Q: What surface of the target does the binder cover?

A: A helical face of an HPt domain-containing protein from Pezizomycotina, with an acidic patch at one end and exposed hydrophobic side chains beside it. The structures are computed models, so every effect on binding described here is a prediction, not a measurement.

Q: These are the starting sequences.

Target: MDDDEEEREFSKSIVFGFFEQAEQTFEEMKEALDKSDLAALASLGHFLKGSSATLGLTKVKDSCERIQHFGQKKDESGTVDEPDAAVCLKRIRETLKEVKEQYQEVEGVLRKFYA

Binder, a 94-residue minibinder: SPPHVELTAESLNRLESMLNNATTDDDVEAAIDLAAGMVDEGDENGQTPVRFFYRRLRRIKAEKDPGKKRAAIEDLIEKVKQLLALLKLKPANQ

This is the structural model for those sequences.
Amino acid sequence: MDDDEEEREFSKSIVFGFFEQAEQTFEEMKEALDKSDLAALASLGHFLKGSSATLGLTKVKDSCERIQHFGQKKDESGTVDEPDAAVCLKRIRETLKEVKEQYQEVEGVLRKFYA
Amino acid sequence: SPPHVELTAESLNRLESMLNNATTDDDVEAAIDLAAGMVDEGDENGQTPVRFFYRRLRRIKAEKDPGKKRAAIEDLIEKVKQLLALLKLKPANQ
């Protein structure tokens, strides 16, 4: 196995590991939304932000950062308080829909690249 | 044979620290032993990256050109960080 093939196998393992964790994280976000658990949503957003940033998935990273901020009872920028938990939850539901669409687009491209 | 090491964020942090501080062949050999201890036949998602680390560390030890050796260590540090990012903030414990 040459060095280029080893590099591709490594990057594939990282990318497919990310797919598994992203899918699990989206399910956990849905469960946290059902429980109105803003702290869990902030933690889940922070987690997926970090892993998507590592892969250079900028749209997914930015959407996860917004989820993190809303879960912390902040506005989109993270600099202004939003004390109304219902507003925060509504914004997370909207952002979760956006991030799933962004994720599915990039997932399709990456699966085709590694096929 | 090296002692078994569970693949965790903690063991990967150890590997990263060893690579950042590696200056001698003995330092690289210690990193080889750590990576070898993490190799497990049962987990495909975790095992491909660890087997990659093990193979690259052995090549690093055999590399005679100090510039190529350092470049390979730096590349491996980046790859350890990529795997760490997948493990660091697992939602089940956050």

How do they meet?

A: The binder's helix 3 lies against the target's F10 and S13 and offers arginines to D3, E6 and E7. Helix 4 runs from E7 and F10 past I14 and T54 to F47.

Q: The first mutant changes Q to E at position 94 of the binder. What happens?

A: Q94 is in the terminal loop, with no lasting hold on the target. The substitution is predicted to be neutral, and the parent sequence stays. E94 finds no steady partner either, although the binder's K88 picks up the target's E28 and F47.

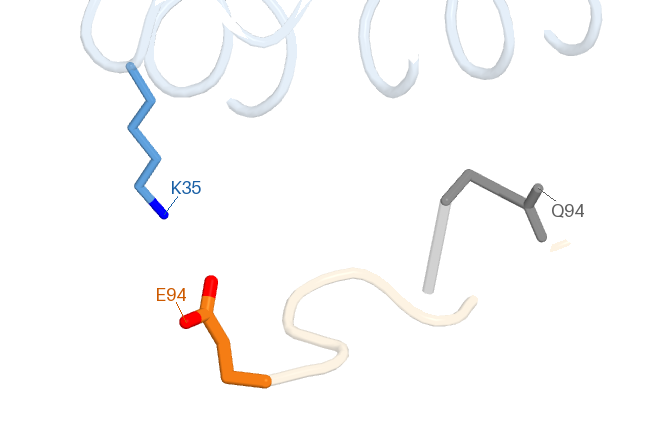
Q to E at position 94 near the target's K35, with the old binder laid onto the new pose; in close-ups the old side chain is gray, the new one orange and target residues blue. Each close-up shows one of several predicted models, with close polar atoms joined by dashes; a bond that most other predictions lack is treated as absent in the text.

Q: What about P to K at position 49?

A: P49, in helix 3, rests against the target's F10 and S13. Lysine is predicted to impair binding and is not kept. It touches only S13, and the binder's F52 loses E7. A long, charged side chain probably fits poorly beside the F10 ring.

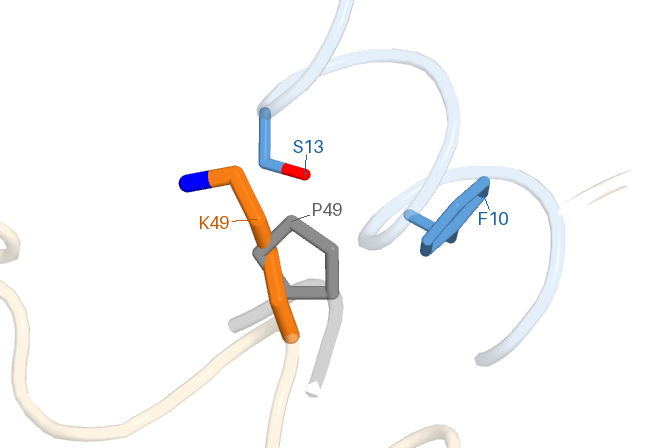
P to K at position 49, with the target's F10 and S13.

Q: And T to K at position 48 with A to F at position 85?

A: T48 touches the target's S13, and A85, in helix 4, touches T54. This mutant is a far poorer predicted binder. K48 only grazes S13, while F85 meets G50 and T54, and the binder's L86 loses F18. The ring may push helix 4 away, but either substitution could be responsible.

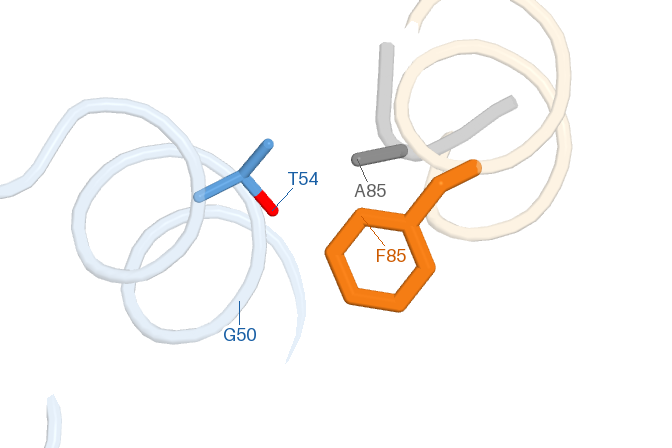
A to F at position 85, with the target's G50 and T54.

Q: Suppose the change is P to A at position 49, the proline against F10 and S13.

A: That is predicted to improve binding, and the mutant becomes the parent sequence. A49 retains F10, and the binder's N45 now reaches S13 and F16, although its D43 comes near the like-charged E20. Alanine is small and suits a helix, which may let this end of helix 3 settle against the target.

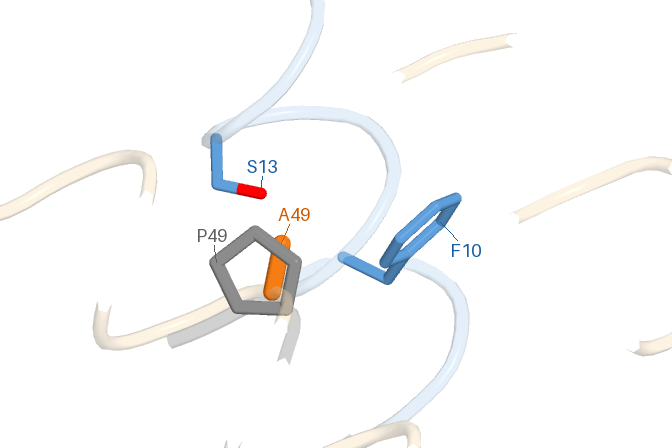
P to A at position 49, with the target's F10 and S13.

Q: How about L to I at position 57 with Q to M at position 82?

A: L57 has no steady target contact, while Q82 lies against I14 and T54. The pair is predicted to be beneficial, and both are carried forward. I57 stays off the target. M82 keeps both neighbors and adds F10, though the binder's L83 loses I14. Flexible, nonpolar methionine plausibly suits this hydrophobic patch, but its effect is not isolated.

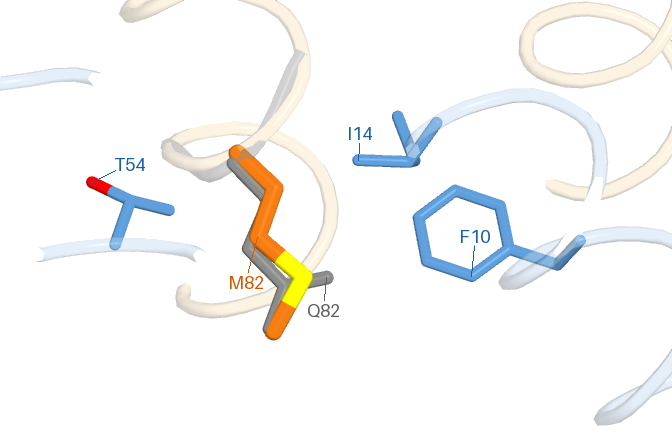
Q to M at position 82, with the target's F10, I14 and T54.

Q: What of R to A at position 56 with K to V at position 79?

A: R56 forms salt bridges with the target's E6 and E7, and K79 pairs with E7 and leans on F10. Replacing both is predicted to be very harmful. The binder cannot be placed reliably, so its new contacts are unknown. Removing two positive charges from beside the acidic patch is a likely cause.

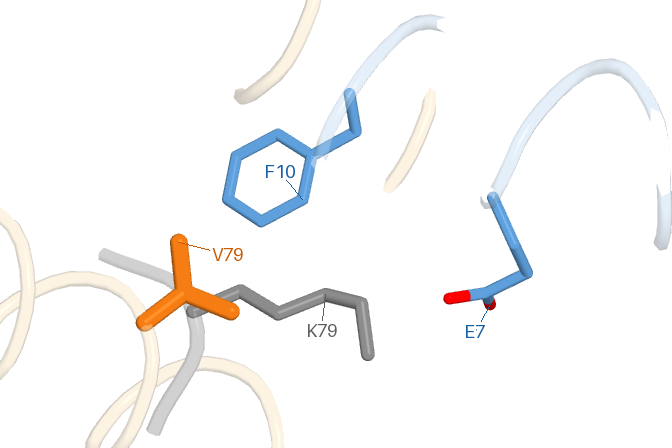
K to V at position 79, laid onto the earlier design's pose, with the target's E7 and F10.

Q: And A to L at position 85, alone?

A: A85 sits against the target's T54. Leucine is predicted to impair binding severely. It still touches T54, but the binder's M82 no longer does. There seems to be room here only for a small side chain, which also fits the earlier phenylalanine result.

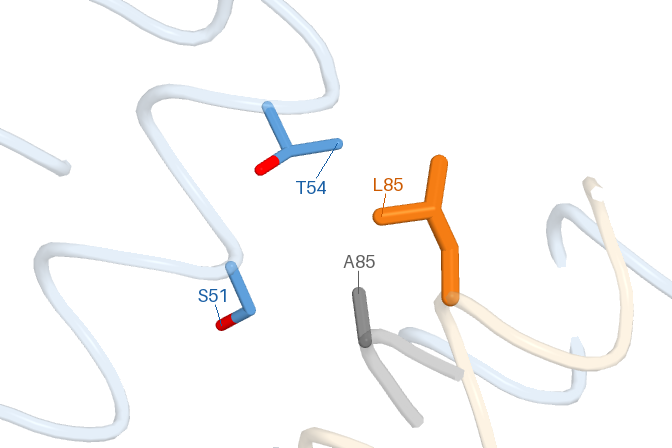
A to L at position 85, with the target's S51 and T54.

Q: What happens with F to I at position 52 and F to E at position 53?

A: Both rings touch the target's F10, and F52 also covers E6 and E7. The mutant is a much poorer predicted binder. Both new residues still reach F10, but I52 trades E7 for E9, and the binder's R55 loses its salt bridge with E9. Losing aromatic packing and putting a negative charge near an acidic surface could each contribute.

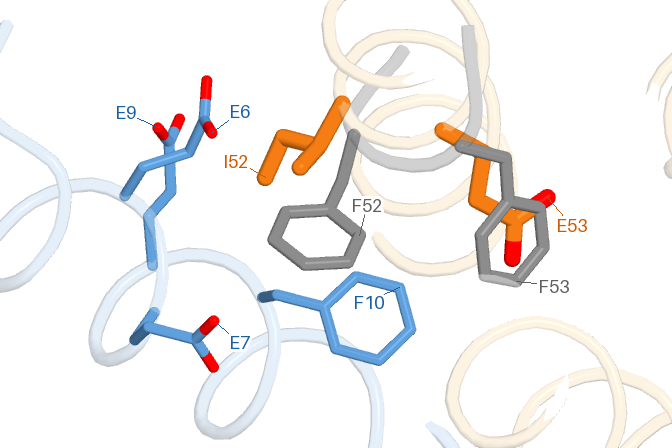
F to I at position 52 and F to E at position 53, with the target's E6, E7, E9 and F10.

Q: Next, A to F at position 49 with Q to T at position 94?

A: A49 touches the target's F10, while Q94 has no regular partner. Together the substitutions are predicted to be strongly deleterious, and no trustworthy binding arrangement emerges. Crowding at 49 is the likelier cause, since glutamate at 94 makes little difference.

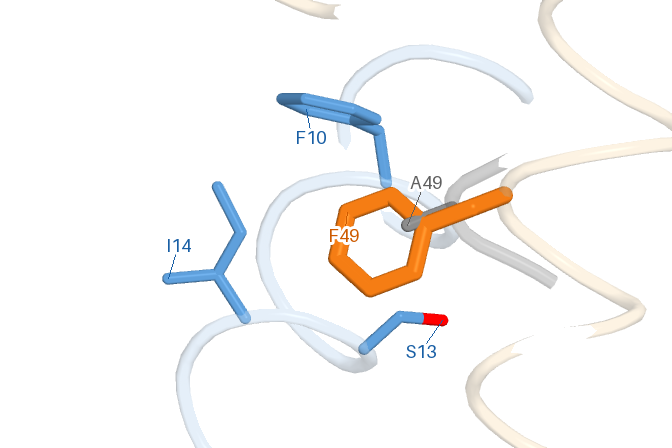
A to F at position 49, with the target's F10, S13 and I14.

Q: And A to R at position 49 with F to I at position 52?

A: Both old residues contact the target's F10, and F52 also meets E6 and E7. This combination is predicted to impair binding greatly. R49 touches F10, S13 and I14 and hydrogen bonds to S13, while I52 again swaps E7 for E9. The binder shifts, with M82 and A85 leaving T54 and L86 leaving G17. New local contacts may come at the expense of helix 4's fit, though the two substitutions cannot be separated.

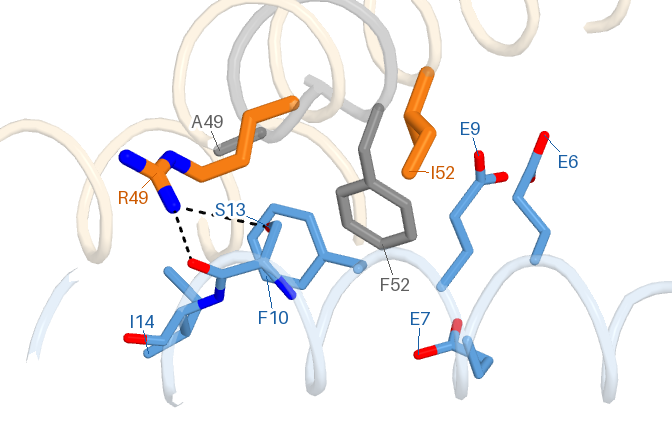
A to R at position 49 and F to I at position 52, with the target's E6, E7, E9, F10, S13 and I14.

Q: What does K to A at position 79 do?

A: K79 pairs with the target's E7 and touches F10. Alanine is predicted to be harmful. It keeps F10, and the binder's D75 is no longer close to the like-charged E7, but the salt bridge is gone, which may be part of the cost.

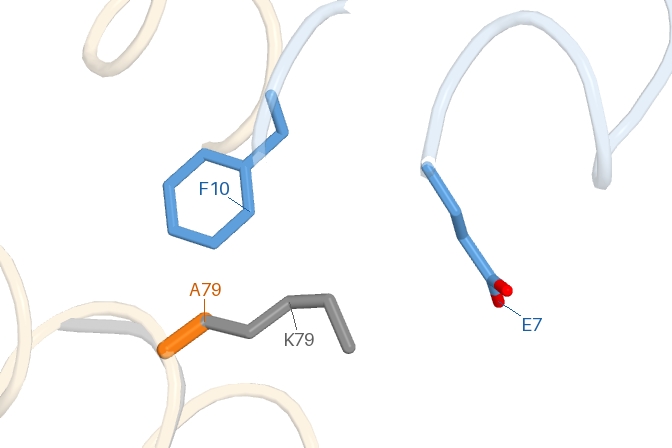
K to A at position 79, with the target's E7 and F10.

Q: How about A to L at position 49 with A to F at position 85?

A: These alanines face the target's F10 and T54, respectively. The result is a far poorer predicted binder. L49 spreads across F10, S13 and I14, and F85 touches S51 and T54, but the binder's F52 loses E7 and its M82 loses T54. Extra bulk at either site may wedge the proteins apart.

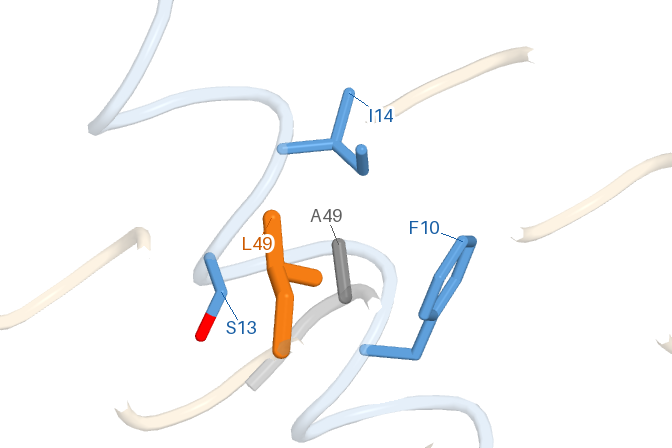
A to L at position 49, with the target's F10, S13 and I14.

Q: And K to R at position 88 with P to K at position 91?

A: K88 lies against the target's F47, while P91 makes no steady contact. The pair is predicted to be helpful, giving a new parent sequence. R88 stays on F47, and K91 stays off the target. The binder's L89 gains T25, and A85 exchanges its T54 contact for a backbone hydrogen bond to S51. Arginine can stack on an aromatic ring, and removing proline may steady helix 4, so either could matter.

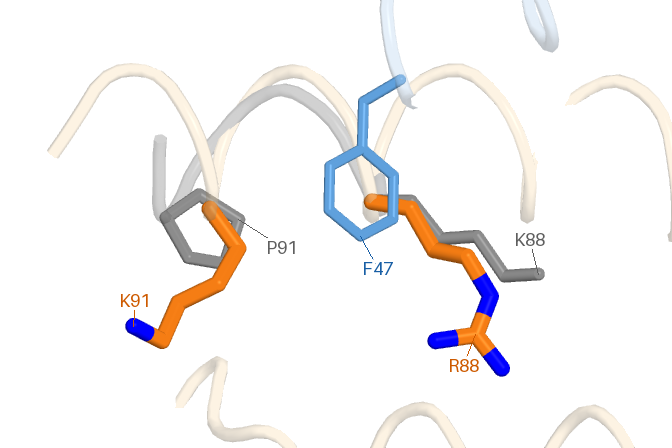
K to R at position 88 and P to K at position 91, with the target's F47.

Q: What about K to S at position 79, the lysine on E7 and F10?

A: It is predicted to be harmless, with no clear gain, so lysine stays. Like alanine, serine keeps F10 and loses the salt bridge, while the binder's D75 is no longer near E7. That bridge therefore seems dispensable here. The contacts do not explain why the two differ, and their parent sequences differ too.

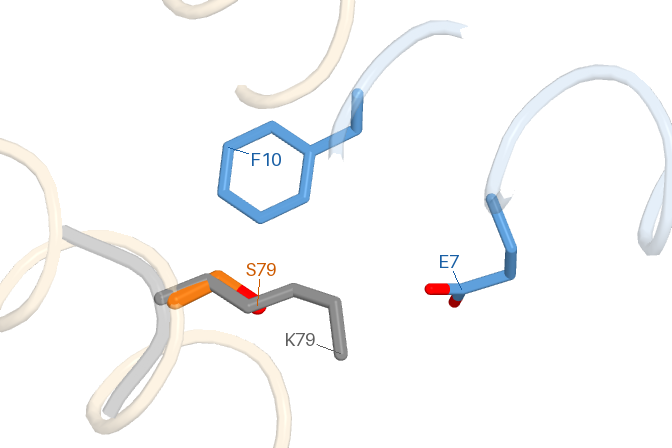
K to S at position 79, with the target's E7 and F10.

Q: And A to P at position 49, restoring the original residue?

A: A49 touches just F10 on the target. The reversal is predicted to be deleterious. Proline contacts F10, S13 and I14, but the binder's N45 loses S13 and its hydrogen bond to E20, and A85 loses its bond to S51. Again, anything larger than alanine seems to disturb contacts elsewhere.

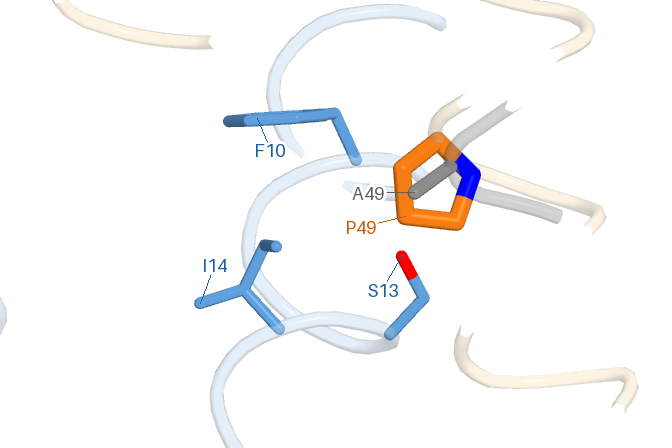
A to P at position 49, with the target's F10, S13 and I14.

Q: What follows from R to F at position 59?

A: R59 forms salt bridges with the target's D3 and E6. Phenylalanine is predicted to be neutral and is not adopted. It has no lasting target contact, suggesting that these bridges, at the interface's edge, contribute little.

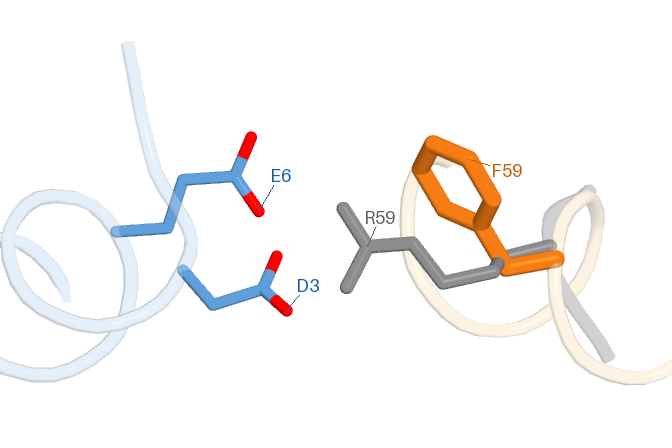
R to F at position 59, with the target's D3 and E6.

Q: And R to E at position 55?

A: R55 pairs with the target's E6 and E9. The mutant is neither a better nor a poorer predicted binder, so arginine remains. E55 loses both bridges and sits near the like-charged E6. Exposure to water may soften the repulsion.

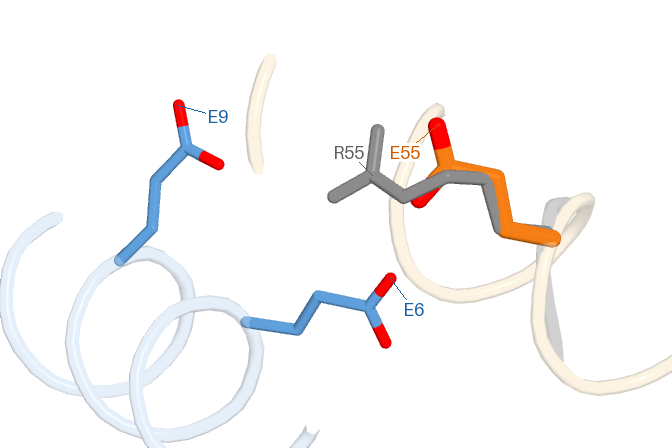
R to E at position 55, with the target's E6 and E9.

Q: Which design comes out best overall?

A: The one carrying A49, I57, M82, R88 and K91, a far better predicted binder than the start, with a confidently modeled interface.

Its sequence: SPPHVELTAESLNRLESMLNNATTDDDVEAAIDLAAGMVDEGDENGQTAVRFFYRRIRRIKAEKDPGKKRAAIEDLIEKVKMLLALLRLKKANQ

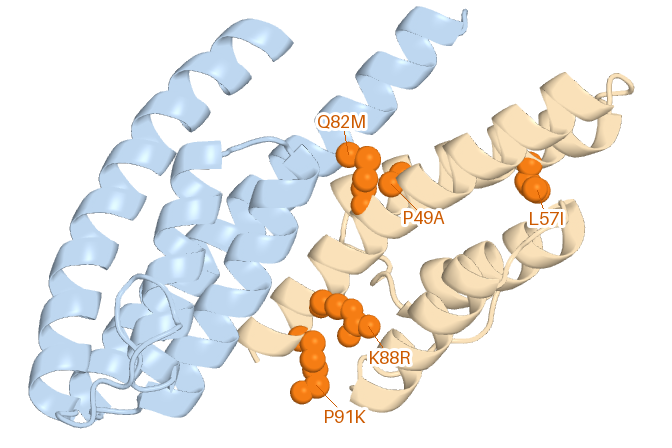
The final complex, with the target pale blue, the binder pale orange and side chains that differ from the start as orange spheres.

Q: So what does this target want from a binder?

A: The predictions favor nonpolar cover for the target's F10 and I14, supplied by the binder's F52, F53, M82 and L86, and small side chains at binder positions 49 and 85. Bulk at those two sites is best avoided, even when it adds contacts. Mutants lacking F52 fare badly, though each has a second substitution. The favored end of helix 4 has no proline at 91 and sets R88 and L89 against the target's F47, while the binder's N45 and N93 hydrogen bond to the target's E20, Q21 and T25.

At the acidic patch, the predictions favor keeping R56 and K79 rather than removing both, although R56 is never changed alone. Position 79 accepts serine but fares worse with alanine, and the arginines at 55 and 59 can each be replaced. Close fit around F10 and along helix 4 appears to matter more than those outer salt bridges.